# Fitting a helical minibinder to an ABM domain

How can a small helical protein cover an oily surface and also suit the polar groups around it? This site, on an ABM domain-containing protein from the Terrabacteria group, mixes aliphatic and aromatic side chains with acids and exposed backbone.

Target: MGSSMIRYQVRPGRADENVALIEAVYAQLAAERPEGIHYATFRLPDGVSFMHIVIDSDQPGRILGELAAFKAFVGEIDSRCEEPPIATELTLVGSYAVAS

Starting binder: SKKEKELQELAEELKKEIEKLTELGFPYVGSFVNRLARKVREERKNGEKIDFEEYLKLLKTIRRMFESAAGKNLTKDQKKFYKVLEKAIKLLE

Modelled complex:
Amino acid sequence: MGSSMIRYQVRPGRADENVALIEAVYAQLAAERPEGIHYATFRLPDGVSFMHIVIDSDQPGRILGELAAFKAFVGEIDSRCEEPPIATELTLVGSYAVAS
Amino acid sequence: SKKEKELQELAEELKKEIEKLTELGFPYVGSFVNRLARKVREERKNGEKIDFEEYLKLLKTIRRMFESAAGKNLTKDQKKFYKVLEKAIKLLE
Repeated sequence: MGSSMIRYQVRPGRADENVALIEAVYAQLAAERPEGIHYATFRLPDGVSFMHIVIDSDQPGRILGELAAFKAFVGEIDSRCEEPPIATELTLVGSYAVAS
Repeated sequence: SKKEKELQELAEELKKEIEKLTELGFPYVGSFVNRLARKVREERKNGEKIDFEEYLKLLKTIRRMFESAAGKNLTKDQKKFYKVLEKAIKLLE
């Protein structure tokens, strides 16, 4: 059980594709409602940087990795990235009314 | 070549080992590892000339991603993956 973020930058012109793949992930999550994961994704103000956050989740890589839409999202992410995905461990200081 | 075969074997081992890792960053590492394994397998199958500097660069990117995802205190499974990764890097340096 822990919190972390993944931050990366996609190549110019690849951001809309990246968003579409992410939207498919959230559509699958909404349909299947797996337990034990609290997940959010942000597109940053530069339009090409993305941040994925898990909050107090158990084995989030396994949960996400079993989703077909997540496999599609990450499957060629190397080809979309200008800067590779870098993980950062987070310590949860507080949370309030996080979307579910 | 023998070096190409060993690289392919190590890449397949990395692919096998990354599947055991469950923290958030490891599916992203897995994506890069899967492309490594597929690339070397296909290039060897097709008789293509292997650019070892390109593979070394990719392996080093994988190492940076792994280290960010794993943190300071590696689990047993993380140590095994890292050991194979370092062996692959050393093969090409």

All structures and binding changes here come from a prediction model's assessment of each variant's interface, not from measurement. Every candidate makes replacements in the binder and is compared with the incumbent, the best design so far.

## Tyr28His, Ser31Asp and Phe32Ile

On the binder's second helix, Tyr28 lies among target Ile6, Phe70, Phe73, Val74, Ile77 and Pro85. Ser31 hydrogen-bonds to the target backbone, and Phe32 touches target Asp78 and Pro85. Replacing them with His, Asp and Ile is predicted to weaken binding greatly. No reliable pose emerges, though lost hydrophobic surface is a plausible cause.

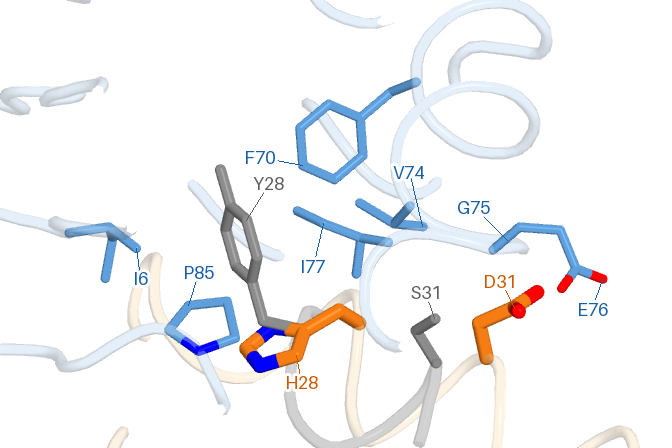
Tyr28His and Ser31Asp near target Ile6, Phe70 and Val74, with old side chains gray, new ones orange and target residues blue. Here and below, any dashes link polar atoms that lie close in one sampled model; a bond that most other predictions lack is treated as absent in the text.

## Gly25Tyr, Phe32Leu and Arg35Phe

Gly25 grazes target Ile6 and Ala87, while Phe32 and Arg35 meet target Asp78, the arginine through a salt bridge. This candidate is far less likely to bind, by the model. Its placement is uncertain, so the damage cannot be traced.

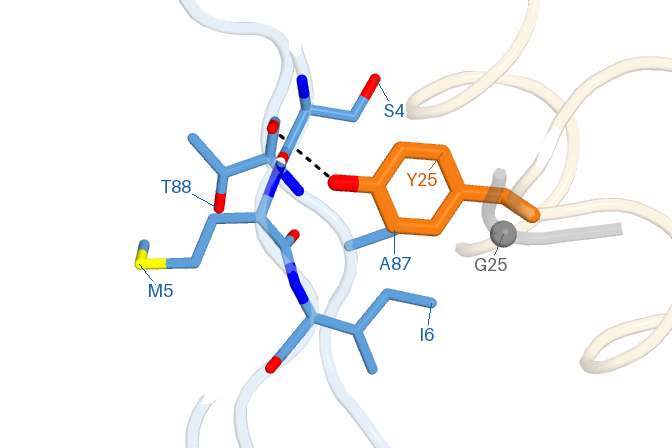
Gly25Tyr near target Ile6 and Ala87.

## Glu23Ala, Pro27Asn and Arg35Ile

Loop residue Glu23 brushes target Gly61, Pro27 rests on target Gly61 and Phe70, and Arg35 pairs with the target's Asp78. The modelled interface deteriorates. The binder docks differently, with Asn27 at target Pro60 and Ile35 against Phe70 and Val74, perhaps because isoleucine prefers oily neighbors to an acid.

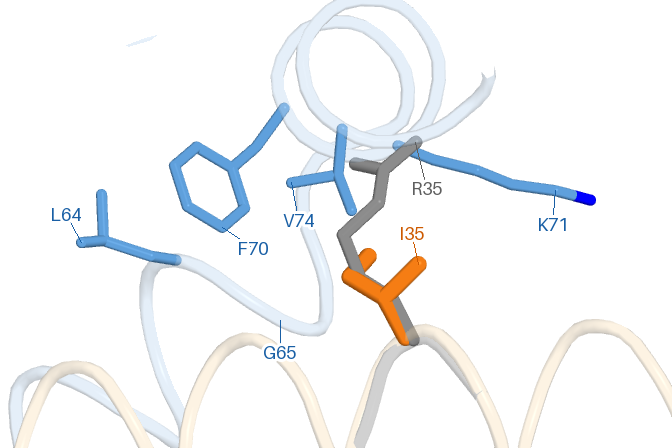
Arg35Ile near target Phe70 and Val74, with the old binder laid onto the new pose.

## Pro27Leu

Pro27, early in the second helix, contacts target Gly61 and Phe70. Leucine here is predicted to strengthen binding, and this candidate becomes the incumbent. It keeps both partners, while binder Leu24 gains target Gly61 and Leu64 and binder Thr22 loses its contacts. A longer, flexible hydrophobe may seat this end of the helix better.

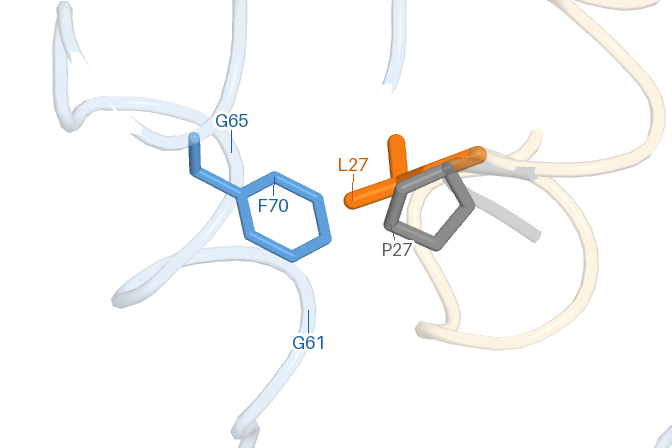
Pro27Leu beside target Gly61 and Phe70.

## Met65His

Met65, on the third helix, covers target Pro84 and Pro85. The replacement is expected to hurt badly. Histidine hydrogen-bonds to the backbone of target Pro84, but both it and binder Phe32 lose touch with Pro85. A polar bond seems poor compensation for that nonpolar packing.

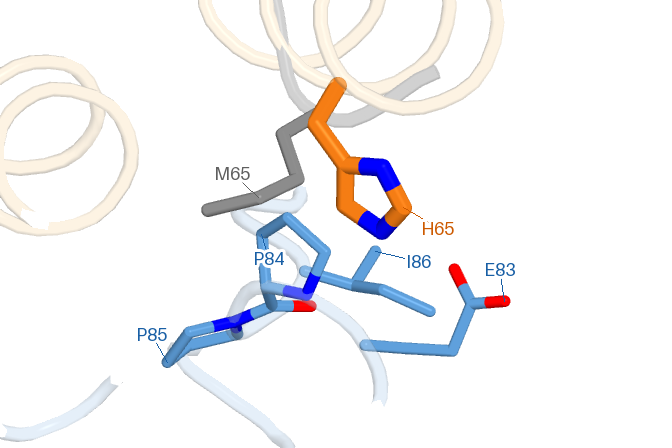
Met65His beside target Pro84 and Pro85.

## Leu27Ile, Tyr28His and Arg35Lys

Leu27 touches target Gly61 and Phe70, Tyr28 fills the hydrophobic pocket, and Arg35 pairs with target Glu76 and Asp78. Predicted binding weakens sharply. Ile27 loses target Phe70, His28 retains only Ile6 and Pro85, and Lys35 forms a salt bridge only with Glu76. The underfilled pocket is a likely contributor.

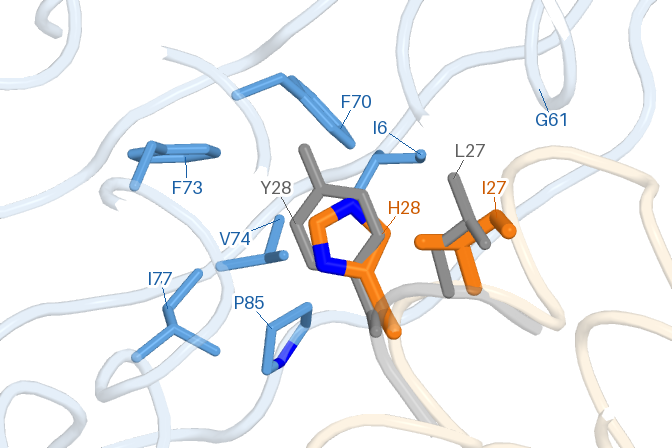
Tyr28His and Leu27Ile near target Ile6, Phe70 and Pro85.

## Arg64Phe

Arg64, on the third helix, leans on target Ile86. With phenylalanine, the modelled interface is about as good, and the incumbent stays. The ring keeps that contact, although binder Ser68 loses its hydrogen bond to target Ala87. Positive charge appears dispensable here.

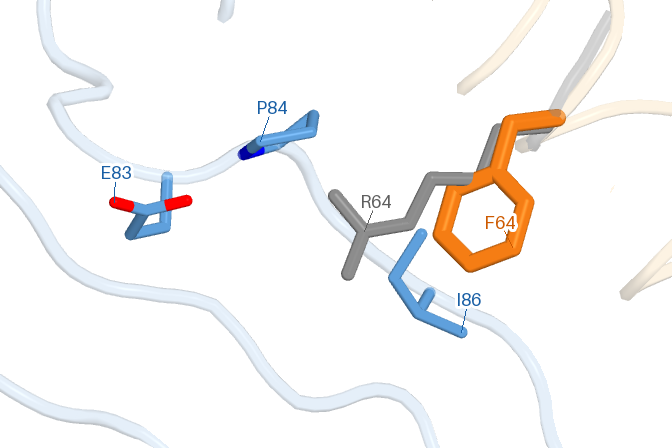
Arg64Phe beside target Ile86.

## Glu23Leu, Gly25Leu and Arg64Ile

Glu23 and Gly25 only skim the target, and Arg64 contacts its Ile86. By the model, these replacements make binding much less likely. There is no dependable pose to explain why, but added hydrophobicity is evidently not enough.

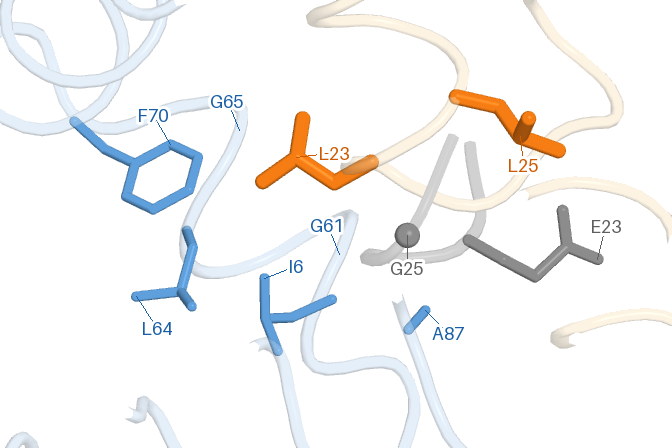
Glu23Leu and Gly25Leu near target Ile6, Gly61 and Ala87, with the variant laid onto the earlier pose.

## Ser31Asp, Phe32Leu and Ala69Val

Ser31 hydrogen-bonds to the backbone of target Val74 and Gly75, Phe32 spans target Asp78, Pro84 and Pro85, and Ala69 grazes target Ala87. The modelled interface deteriorates severely. Val69 now packs against Ala87, but Leu32 loses the prolines, and Asp31 gives up the hydrogen bonds and approaches target Asp78. Charge repulsion probably compounds the lost packing.

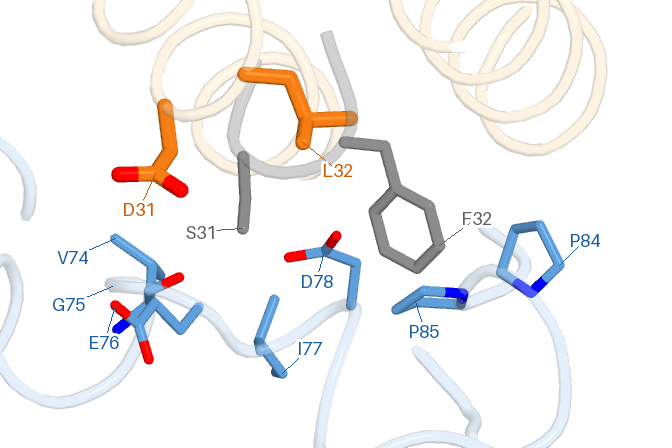
Ser31Asp and Phe32Leu near target Val74, Asp78 and Pro85.

## Ile18Lys, Leu24Phe and Val29Met

Leu24 contacts target Val54, Gly61 and Leu64, whereas Ile18 and Val29 have no steady target partner. Together the replacements are expected to help, and all carry forward. Phe24 reaches target Ile6 and Tyr39 while keeping Val54 and Leu64, and binder Tyr28 gains hydrogen bonds to target Tyr39 and His52. Fuller packing by the ring is the likeliest reason, though Lys18 and Met29, still without steady contacts, could act indirectly.

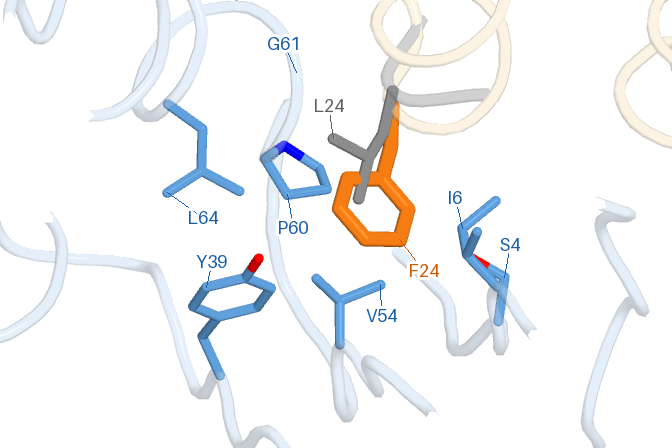
Leu24Phe among target Ile6, Tyr39, Val54 and Leu64.

## Phe24Trp, Phe32Ala and Arg35Pro

Phe24 nestles against target Ile6, Tyr39, Val54 and Leu64, Phe32 covers the target's Pro84 and Pro85, and Arg35 touches its Asp78. The model predicts far weaker binding and settles on no pose. Tryptophan might crowd its niche, alanine removes a ring, and proline can break a helix; any could contribute.

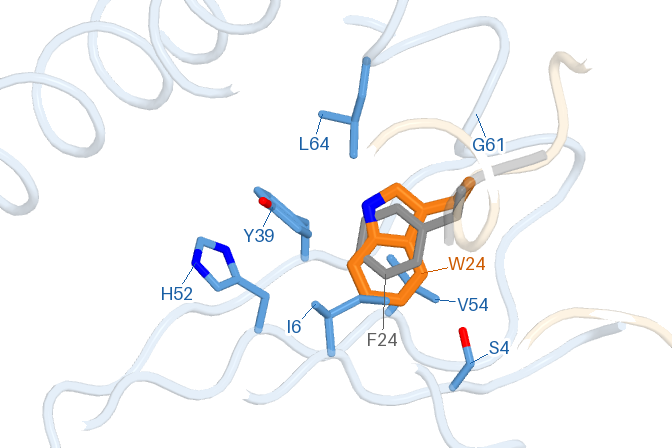
Phe24Trp near target Ile6, Tyr39 and Val54.

## Phe24Arg, Tyr28Ala and Ser68Arg

Phe24 and Tyr28 occupy the hydrophobic center, while Ser68 hydrogen-bonds to the backbone of target Ala87. This combination is expected to hurt greatly. Arg24 finds a salt bridge with target Asp56, but Ala28 and Arg68 scarcely reach the target. The new ion pair apparently cannot offset a vacated pocket and a lost backbone bond.

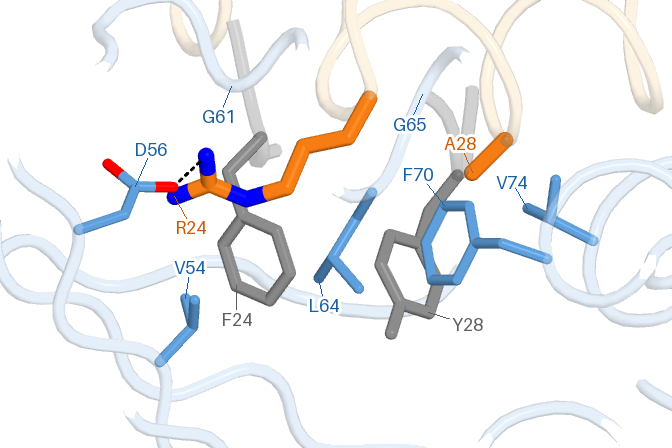
Phe24Arg and Tyr28Ala near target Val54, Asp56 and Phe70.

## Glu19Lys, Gly25Pro and Tyr28Phe

Glu19 has no steady target contact, Gly25 brushes target Ile6, and Tyr28 hydrogen-bonds from its pocket to target Tyr39 and His52. The modelled interface improves, making this the incumbent. Pro25 packs against target Ile6 and Ala87, Phe28 keeps most of the pocket contacts without the hydroxyl's bonds, and Lys19 stays unengaged. Proline may add packing and stiffen the helix's start, but the credit cannot be divided.

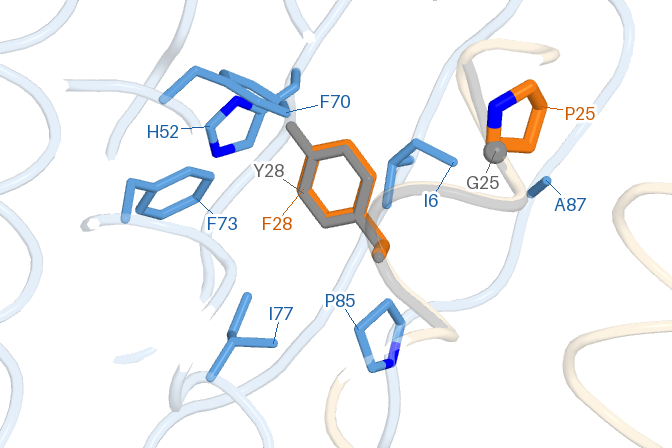
Tyr28Phe and Gly25Pro near target Ile6, Phe70 and Ala87.

## Phe32Tyr

Phe32 lies across target Asp78, Cys81, Pro84 and Pro85. Adding a hydroxyl leaves predicted binding essentially unchanged, so phenylalanine stays. Tyrosine loses Cys81 but still covers both prolines, which may be what matters.

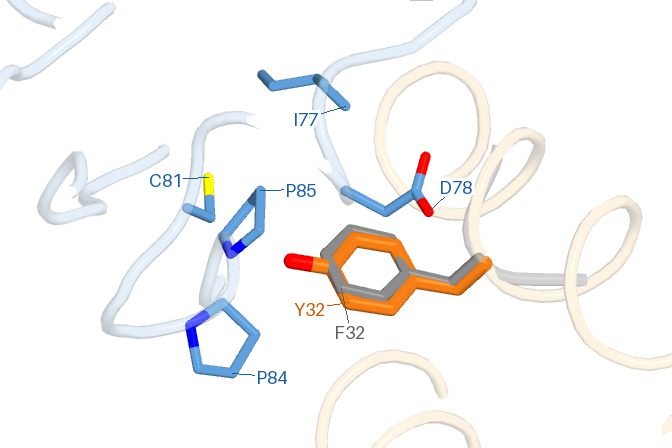
Phe32Tyr beside target Asp78, Pro84 and Pro85.

## Pro25Gln, Phe32Asn and Ser68Trp

Pro25 touches target Ile6 and Ala87, Phe32 covers the target's prolines, and Ser68 bonds to its Ala87 backbone. Binding becomes far less likely in the model. Without a credible pose, one can only suspect that the amides suit nonpolar patches poorly or that tryptophan is too bulky.

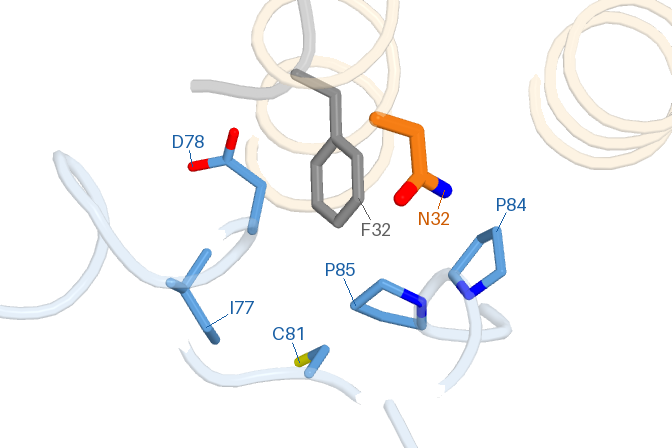
Phe32Asn near target Asp78, Pro84 and Pro85.

## Met65Tyr, Ala69Ser and Lys72Asn

Met65 rests on target Pro84 and Pro85, Ala69 skims target Ala87, and loop residue Lys72 has no steady partner. A large loss of binding is predicted. Tyr65 leaves Pro84 for target Ile86 and Ala87, while binder Arg64 and Ser68 lose Ile86; Ser69 and Asn72 gain nothing. A rigid ring may fit here less well than flexible methionine.

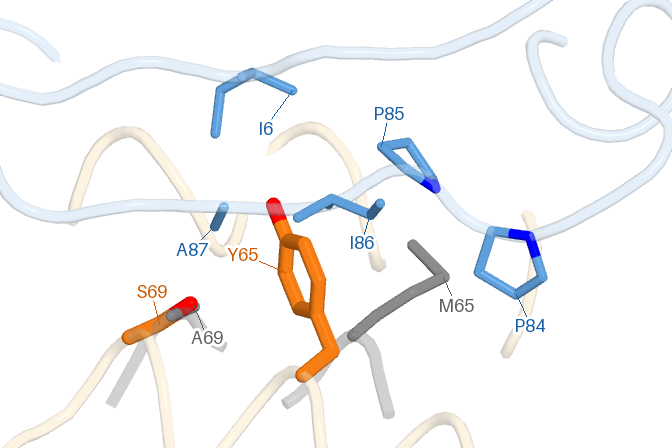
Met65Tyr and Ala69Ser near target Pro84, Ile86 and Ala87.

## Phe28Gln

Phe28 sits among target Ile6, His52, Phe70, Phe73, Ile77 and Pro85. Glutamine is predicted to weaken binding drastically. The binder shifts, and Gln28 leaves the pocket to hydrogen-bond with the backbone of target Ala87. This lone replacement suggests that the pocket needs a large hydrophobic occupant.

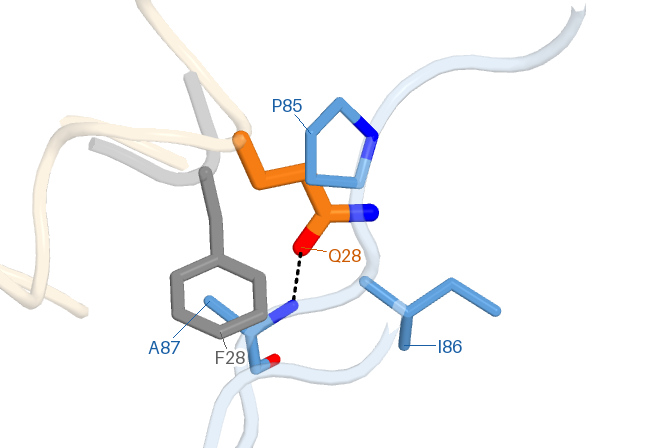
Phe28Gln near target Pro85, Ile86 and Ala87, with the old binder laid onto the new pose.

## Phe32Leu

Phe32 reaches from target Asp78 to Cys81, Pro84 and Pro85. Leucine is expected to hurt, and the incumbent stays. Only the Asp78 contact survives, suggesting that leucine lacks the reach and flat face with which an aromatic ring covers prolines.

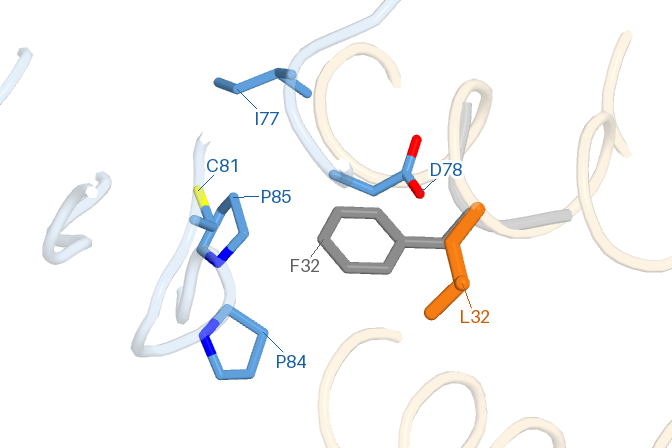
Phe32Leu near target Asp78, Pro84 and Pro85.

## What this target wants

The best design carries Ile18Lys, Glu19Lys, Leu24Phe, Gly25Pro, Pro27Leu, Tyr28Phe and Val29Met. Its interface is confidently modelled, and it is predicted to bind far better than the start.

Final binder: SKKEKELQELAEELKKEKKKLTEFPFLFMGSFVNRLARKVREERKNGEKIDFEEYLKLLKTIRRMFESAAGKNLTKDQKKFYKVLEKAIKLLE

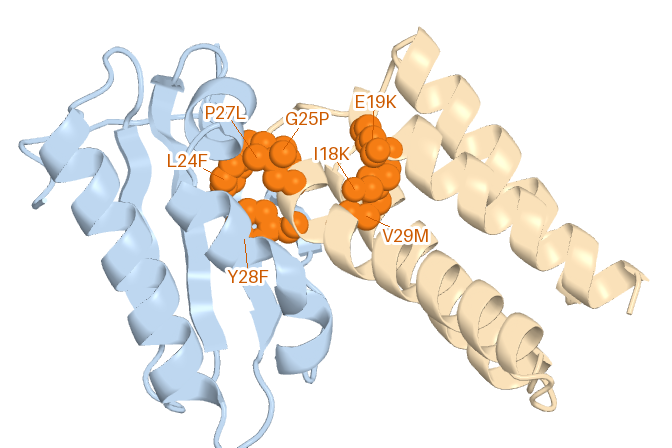
The final complex, with the target pale blue, the binder pale orange and side chains that differ from the start as orange spheres.

The predictions favor a hydrophobic face on the binder's second helix. Phe28 fills the pocket lined by target Ile6, Phe70 and Phe73, and tyrosine also fits. Phe24 packs against target Tyr39 and Val54, Pro25 against Ile6 and Ala87, and Leu27 against Gly61 and Phe70. The support for Phe24 and Pro25 comes only from combined replacements.

The target's Pro84 and Pro85 appear best served by phenylalanine or tyrosine at binder position 32 and methionine at 65. At the rim, the best design keeps small serines at 31 and 68, which bond to the target backbone, and Arg35 beside target Asp78. Binder position 64 accepts arginine or phenylalanine.

The predictions argue against small or polar residues at binder position 28, leucine at 32, histidine at 65 and, less certainly, an acid at 31. Above all, they discourage trading hydrophobic packing for an isolated hydrogen bond or salt bridge.